# Editing a nanobody against molybdopterin converting factor subunit 1

The target is an archaeal molybdopterin converting factor subunit 1, a small sulfur carrier in molybdenum cofactor synthesis. The site spans an exposed strand edge and a neighboring helix, offering backbone hydrogen bonds, nonpolar patches and charged side chains.

Target sequence: MRVQVKLFASYREVVGVRQLAWTLRDGETLGALVDAVVDAYPRLRGHRDTMFLAVNRAYAQPDVVLRDGDEVALLPPVSGGFE

Starting nanobody: QVQLQESGGGLVQAGGSLRLSCAASGSTSSIKRMGWYRQAPGKQRELVAVILKYSSPEADSVKGRFTISRDNAKNTVYLQMDSLRPEDTAVYYCNALTGTPGDQEYWGQGTQVTVSS

Modelled complex:
């Protein structure tokens, strides 16, 4: 399956792009995708524990199973700004 | 333990192509990521391309001129470099990341790529 990974704020600077297409095996979870992103871009590892995760514009837990065409966002913690 | 051996570097004219190879040996079943980095004189080492065991990002190559691929039967990754430019001149390093026990990073000794104008 193929998903879109959106990167925000400092994550964008670490990776160098705003968005990546990402090819995965079918049935992978959101958490598995985030682990793969951090493995591909190890400079993100220090941010891993504080990332917020969204699928199709909704906050999601790491155990959510991803589907083909999903949009995944990796978001930094935001004090007072995200509604 | 993992050992990495790069090959395929050399001198090439601008606009030309090279294919680098990185053969992995040792405890290769624990490898979860392989990548190519490069370092030009006086510059920081930079990531050129990456491939994971079960997934891969797209469009992370040098602006579509470089393509990473692998042959799992040979435990080898390749970097196909097309439309080479003098600014691509650098030492190219193969890198592997293992996932067990703990994350361990391994580096090859590097192969020189020189692009003449």
């Amino acid at each position: 399956m193929r998903v879109q990974v959106k990167l925000f704020a400092s994550y964008r600077e670490v990776v160098g792009v705003r968005q990546l297409a990402w090819t995965l095996r079918d049935g992978e979870t959101l958490g598995a995708l985030v682990d793969a992103v951090v493995d591909a871009y190890p400079r993100l590892r220090g941010h891993r524990d504080t990332m917020f995760l969204a699928v199709n514009r909704a906050y999601a837990q790491p155990d959510v199973v991803l589907r083909d065409g999903d949009e995944v966002a990796l978001l930094p913690p935001v004090s007072g700004g995200f509604e | 333990q993992v050992q990495l051996q790069e090959s395929g570097g050399g001198l090439v004219q601008a606009g030309g192509s090279l294919r680098l190879s990185c053969a992995a040996s040792g405890s290769t079943s624990s490898i979860k990521r392989m990548g190519w980095y490069r370092q030009a004189p006086g510059k920081q080492r930079e990531l050129v391309a990456v491939i994971l065991k079960y997934s891969s990002p797209e469009a992370d190559s040098v602006k579509g001129r470089f393509t990473i691929s692998r042959d799992n039967a040979k435990n080898t990754v390749y970097l196909q470099m097309d439309s080479l430019r003098p600014e691509d001149t650098a030492v190219y390093y193969c890198n592997a990341l293992t996932g067990t026990p703990g994350d361990q990073e391994y580096w090859g000794q590097g192969t020189q790529v020189t692009v003449s104008s």

All structures and binding effects here are computed rather than measured, so they may be mistaken. Residues are numbered sequentially along each chain, not by an antibody scheme.

Initially, the binder's CDR2 residues Ser56 and Glu58 pair backbone to backbone with target Thr23 and Ala21. Binder Lys32 and Arg33 in CDR1 meet the helix around target Asp39, while Asp103 in CDR3 forms a salt bridge with target Arg45. Each step edits the running best, beginning with this design.

## Step 1: Ser56→His/Ala59→Thr

These CDR2 edits are predicted to boost binding. Binder His56 keeps serine's backbone hydrogen bond to target Thr23 and also rests against that residue. Thr59 grazes target Leu20 and Tyr41, whereas alanine has no steady partner. The extra surface covered plausibly helps, though neither edit can be credited alone. Both are carried forward.

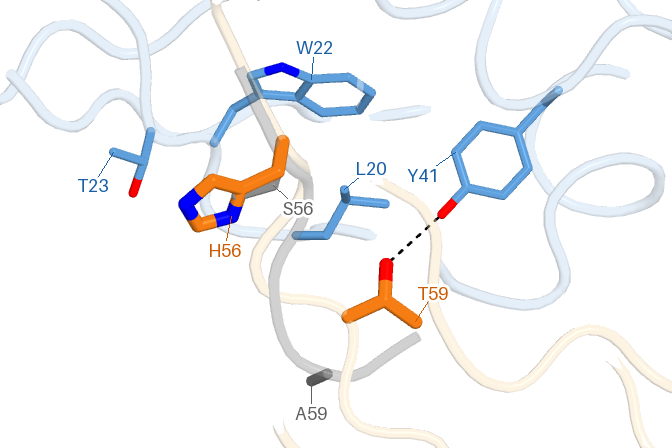
Ser56→His/Ala59→Thr beside target Leu20, Trp22, Thr23 and Tyr41, with old side chains gray, new ones orange and target residues blue. These views use one predicted model apiece and draw its polar contacts as dashes; the description keeps to bonds found in a majority of the models.

## Step 2: Arg33→Tyr/Tyr54→Asp

Predicted binding is greatly reduced. In the running best, Arg33 hydrogen-bonds to the backbone of target Asp39 and Ala40, and Tyr54 lies against target Arg25. Tyrosine may not reproduce arginine's reach to the backbone, and aspartate lacks a broad packing face. The variant cannot be placed reliably, so its new contacts are unknown, and it is dropped.

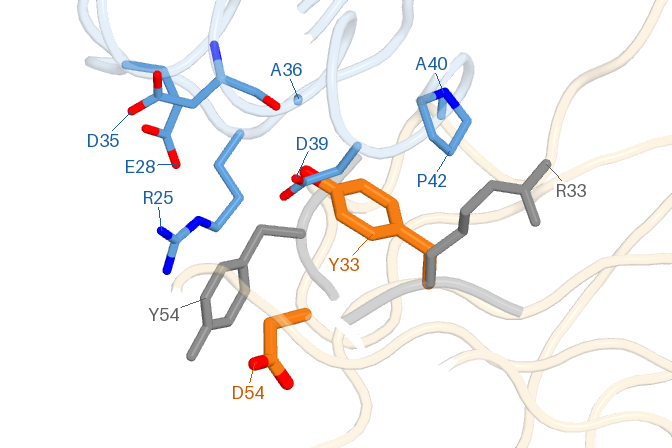
Arg33→Tyr/Tyr54→Asp overlaid on the earlier pose, near target Arg25, Asp39 and Ala40.

## Step 3: Val50→Trp/Glu58→Met

This pair is predicted to destabilize the complex severely and is set aside. Binder Val50 sits against target Ala40, where tryptophan may be too bulky. Methionine cannot replace Glu58's salt bridge to target Arg2 and is a poor substitute for its hydrogen bond to target Thr23.

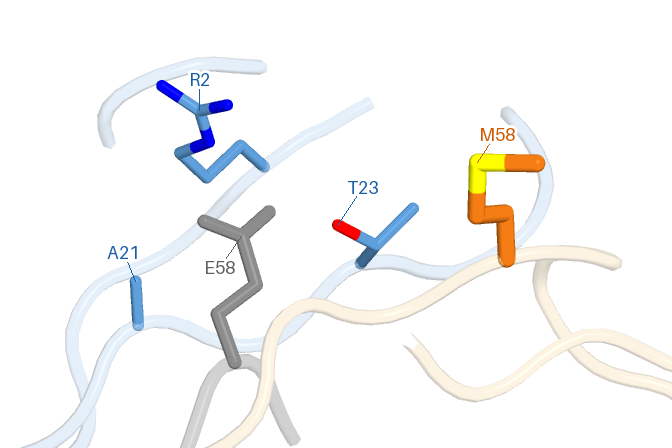
Glu58→Met overlaid on the earlier pose, with target Arg2, Ala21 and Thr23.

## Step 4: Leu52→Phe/Ser55→Gln

The edits are expected to reduce affinity sharply. Binder Leu52 nestles against target Ala36, Asp39 and Ala40, while Ser55 hydrogen-bonds to target Trp22 and touches Leu24. Both replacements are larger and could push CDR2 away from the surface. Neither is kept.

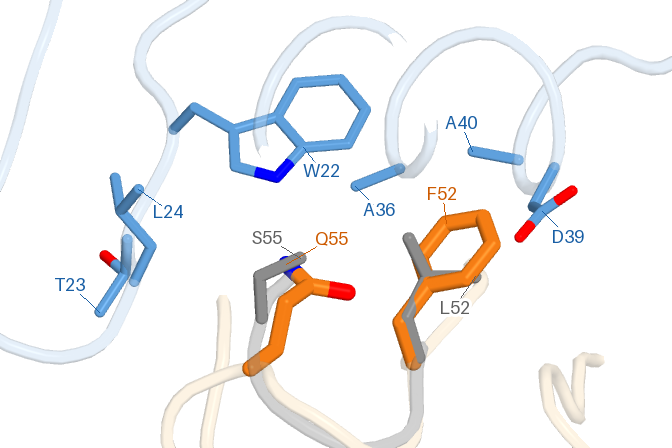
Leu52→Phe/Ser55→Gln superimposed on the earlier pose, among target Trp22, Leu24, Ala36 and Ala40.

## Step 5: Arg33→Ile/Leu97→Asp

Predicted binding falls steeply, so the running best stands. Isoleucine's side chain cannot donate the hydrogen bonds that binder Arg33 gives the helix backbone. In CDR3, Leu97 only brushes target Asp39, Pro42 and Arg45, and an aspartate there might be repelled by Asp39 despite the nearby arginine.

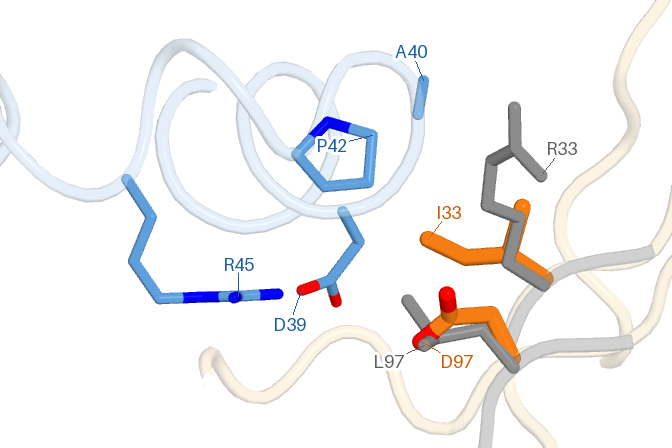
Arg33→Ile/Leu97→Asp overlaid on the earlier pose, by target Asp39, Ala40, Pro42 and Arg45.

## Step 6: Tyr54→Leu/Asp103→Thr

Together these are predicted to diminish binding greatly. Leucine removes the binder's aromatic ring from beside target Arg25, and neutral threonine cannot maintain the salt bridge to target Arg45. Either loss could matter, and both edits are discarded.

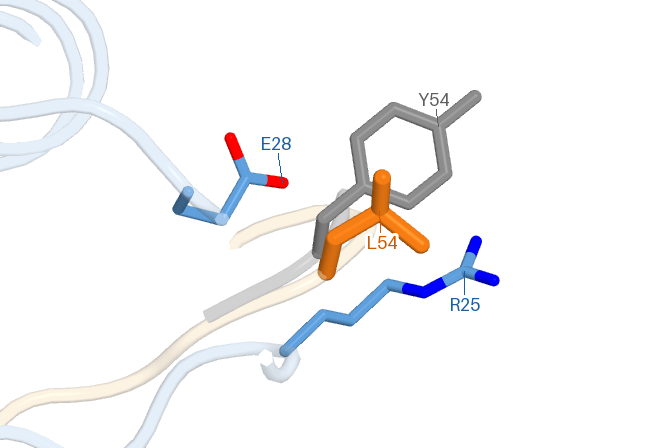
Tyr54→Leu with target Arg25 and Glu28.

## Step 7: Ser55→Trp/Pro57→Ile

The complex is predicted to be far less stable, and the pair is dropped. Binder Ser55 and Pro57 both engage target Trp22, by hydrogen bonding and packing respectively. Bulkier side chains may crowd that ring and disturb the adjacent backbone pairing.

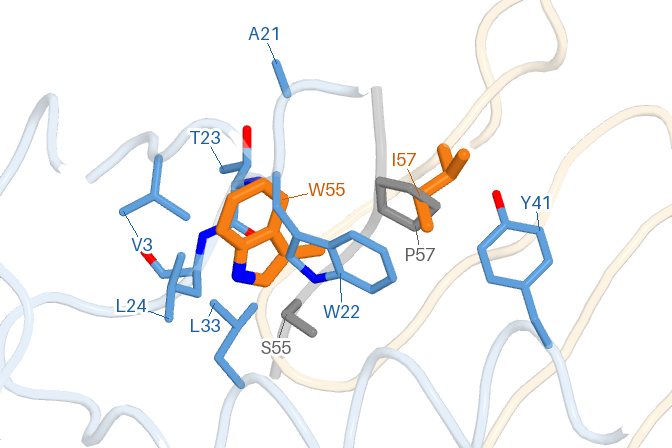
Ser55→Trp/Pro57→Ile superimposed on the earlier pose, around target Trp22, Leu24 and Tyr41.

## Step 8: Tyr54→Trp/Ser55→Asn

A large loss of affinity is expected. The binder stays aromatic at the position facing target Arg25 and polar at the one facing target Trp22, but both side chains grow. Chemical class alone therefore seems insufficient for at least one of them. The running best is unchanged.

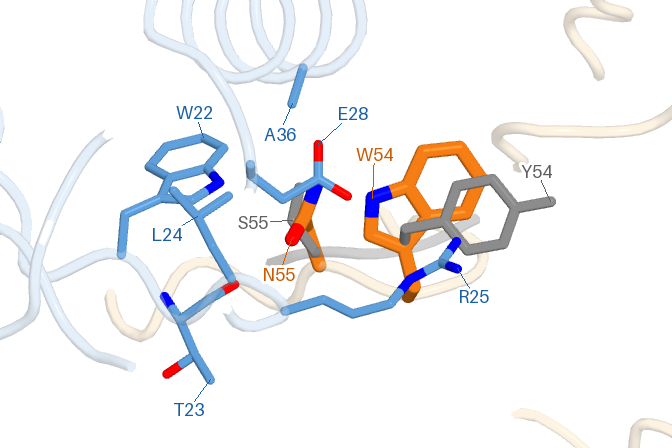
Tyr54→Trp/Ser55→Asn beside target Trp22, Leu24 and Arg25.

## Step 9: Arg33→His/Glu58→Asp

These edits are predicted to destabilize the complex strongly and are not kept. Both shorten a binder side chain. Histidine may fall short of the backbone at target Asp39 and Ala40, while aspartate retains glutamate's charge but may not reach target Arg2 and Thr23.

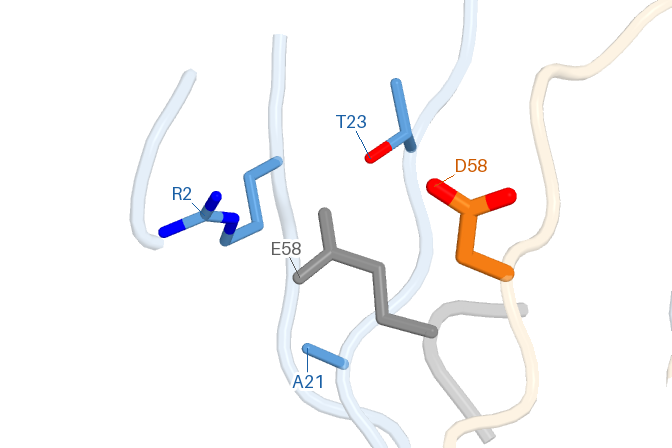
Glu58→Asp overlaid on the earlier pose, near target Arg2, Ala21 and Thr23.

## Step 10: Lys32→Arg/Arg33→Lys

Predicted binding is much reduced, although the swap preserves net charge. Binder Lys32 forms a salt bridge with target Asp39 while lying near the like-charged target Arg45. Arginine might fit less well there, and lysine at 33 lacks the flat guanidinium group suited to backbone carbonyls. The swap is discarded.

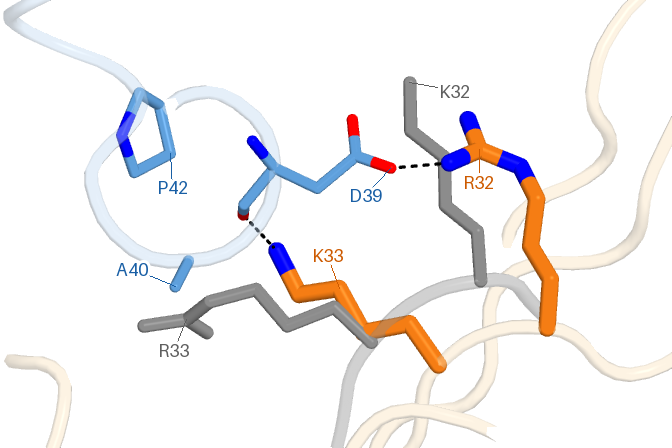
Lys32→Arg/Arg33→Lys with target Asp39, Ala40 and Pro42.

## Step 11: Tyr54→Met/Ser55→Asp

This combination is expected to reduce affinity substantially and is left behind. Flexible methionine replaces the binder's ring against target Arg25. Aspartate puts a charge where serine meets target Trp22 and Leu24, largely nonpolar neighbors that may compensate poorly for the water it sheds.

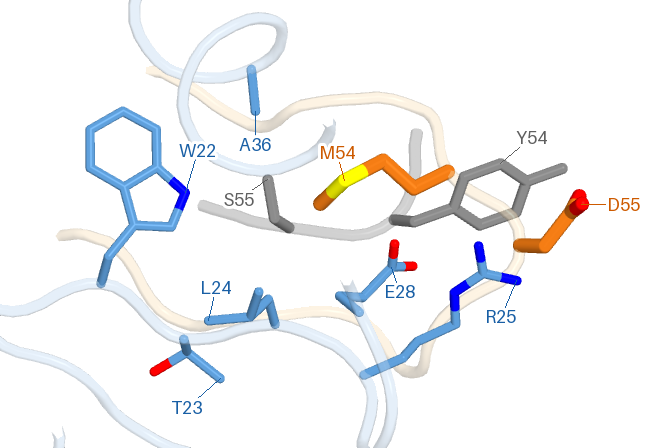
Tyr54→Met/Ser55→Asp superimposed on the earlier pose, by target Trp22, Leu24 and Arg25.

## Step 12: Tyr54→Arg/Thr59→Ala

Binding is predicted to diminish sharply. Arginine at binder position 54 could repel target Arg25, and alanine gives up threonine's light touch on target Leu20 and Tyr41. Because the starting design accommodates Ala59, suspicion falls more on Arg54, though it is not tested alone. Neither edit stays.

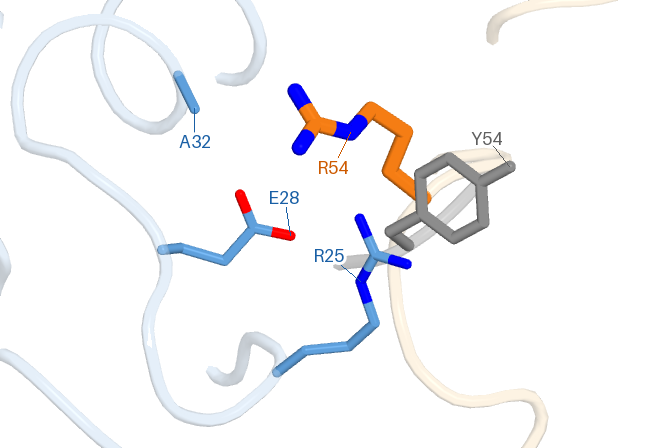
Tyr54→Arg overlaid on the earlier pose, with target Arg25, Glu28 and Ala32.

## Step 13: Arg33→Glu/Thr59→Trp

The prediction is a heavily destabilized complex, so the running best holds. Glutamate replaces the binder's hydrogen-bond donor with a negative charge near target Asp39. Tryptophan may also need more room than Thr59 has beside target Leu20 and Tyr41.

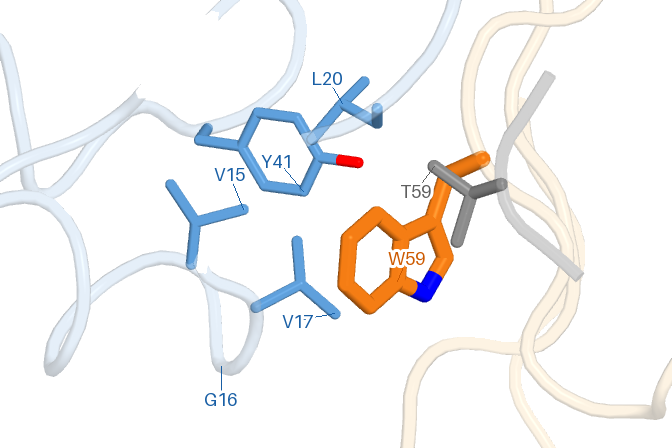
Thr59→Trp superimposed on the earlier pose, near target Val15, Val17, Leu20 and Tyr41.

## Step 14: Leu52→Ile/Thr59→Leu

Expected affinity drops a long way, and the variant is set aside. Isoleucine branches closer to the backbone than binder Leu52, which may spoil the fit against target Ala36, Asp39 and Ala40. Leu59 adds bulk and removes a hydroxyl near target Tyr41. Without a dependable pose, the cause remains open.

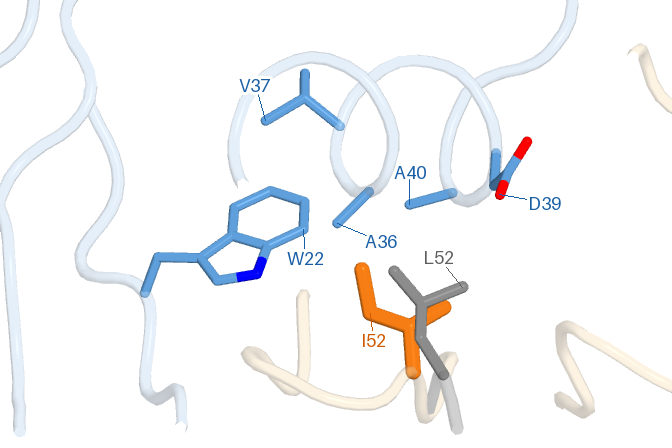
Leu52→Ile overlaid on the earlier pose, among target Trp22, Ala36, Asp39 and Ala40.

## Step 15: Arg33→Lys/Pro57→Thr

The pair is predicted to diminish binding severely and is dropped. Lysine again may fail to reproduce binder Arg33's bonds to the helix backbone. Threonine also brings a branched, polar side chain to where proline meets target Trp22, so lysine cannot take all the blame with certainty.

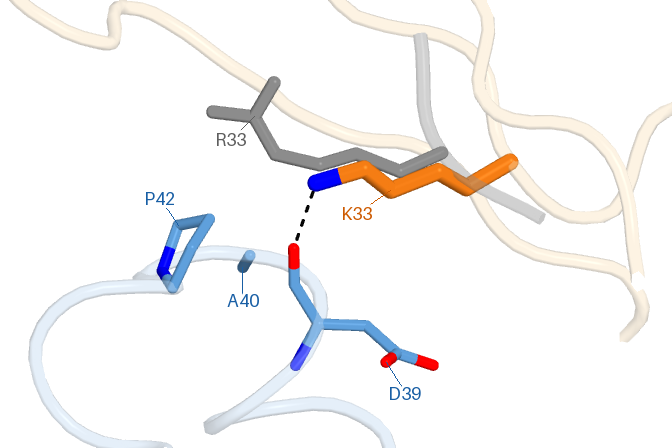
Arg33→Lys beside target Asp39, Ala40 and Pro42.

## Step 16: Ser30→Gly/Pro57→Ala

Predicted binding is greatly improved. Binder position 30 in CDR1 has no steady target contact before or after, and Ala57 rests on target Trp22 as proline does. Elsewhere, framework Asp60 gains hydrogen bonds to target Gln4 and Gln19 and packs against the latter. Meanwhile, binder Arg33 loses its bond to target Asp39, Val50 leaves target Ala40, and Glu58 stops packing against target Ala21.

Adding glycine and removing proline both loosen the backbone, which may let the binder settle differently, though their contributions cannot be separated. Both edits join the running best.

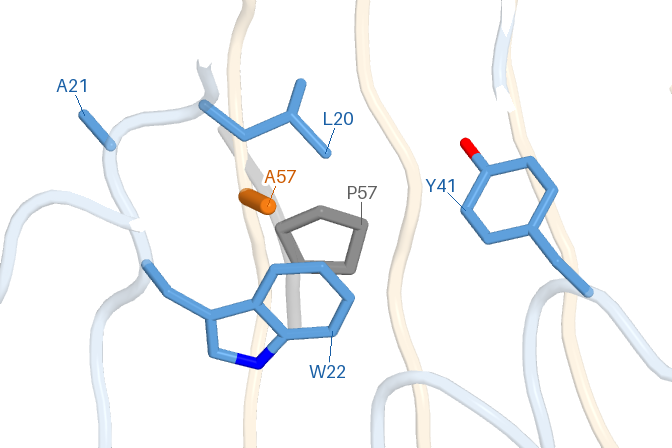
Pro57→Ala with target Leu20, Ala21, Trp22 and Tyr41.

## Step 17: His56→Leu/Asp103→Trp

These edits are expected to reduce affinity. Binder Leu56 preserves histidine's backbone bond and packing with target Thr23. Trp103 still touches target Pro42 but loses the salt bridge to target Arg45. That loss is a plausible cause, apparently not offset by new packing between binder Leu47 and target Leu20. Neither edit is kept.

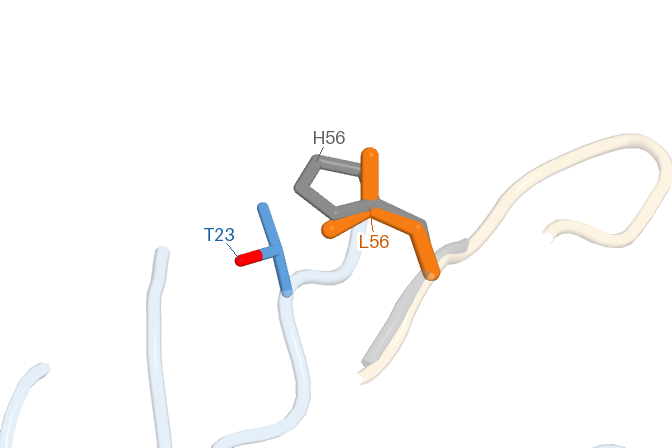
His56→Leu beside target Thr23.

## The final design: Ser30→Gly/Ser56→His/Pro57→Ala/Ala59→Thr

The best design overall comes from step 16. It has a confidently modelled interface and is predicted to bind far better than the start.

Final sequence: QVQLQESGGGLVQAGGSLRLSCAASGSTSGIKRMGWYRQAPGKQRELVAVILKYSHAETDSVKGRFTISRDNAKNTVYLQMDSLRPEDTAVYYCNALTGTPGDQEYWGQGTQVTVSS

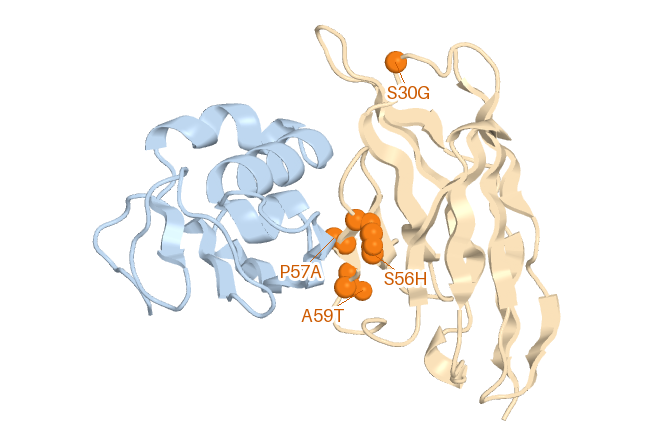
The whole final complex, with the target pale blue, the binder pale orange and side chains that differ from the start as orange spheres.

## What this target wants from a binder

The predictions favor a CDR2 that pairs with the target's strand edge, through the backbones of binder positions 56 and 58 against target Thr23 and Ala21. Around this pairing, they favor small Ser55 and Ala57 at target Trp22, Tyr54 against target Arg25, and Leu52 between target Trp22 and the helix. Polar anchors complete the interface: binder Arg33 to the backbone of target Ala40, Asp60 to target Gln4 and Gln19, and Asp103 to target Arg45.

The predictions disfavor replacing binder Arg33 or Tyr54, even conservatively, as well as enlarging Ser55, reshaping Leu52, altering Glu58 or removing the charge at 103. Because every step changes two residues, these preferences are inferences from pairs of edits.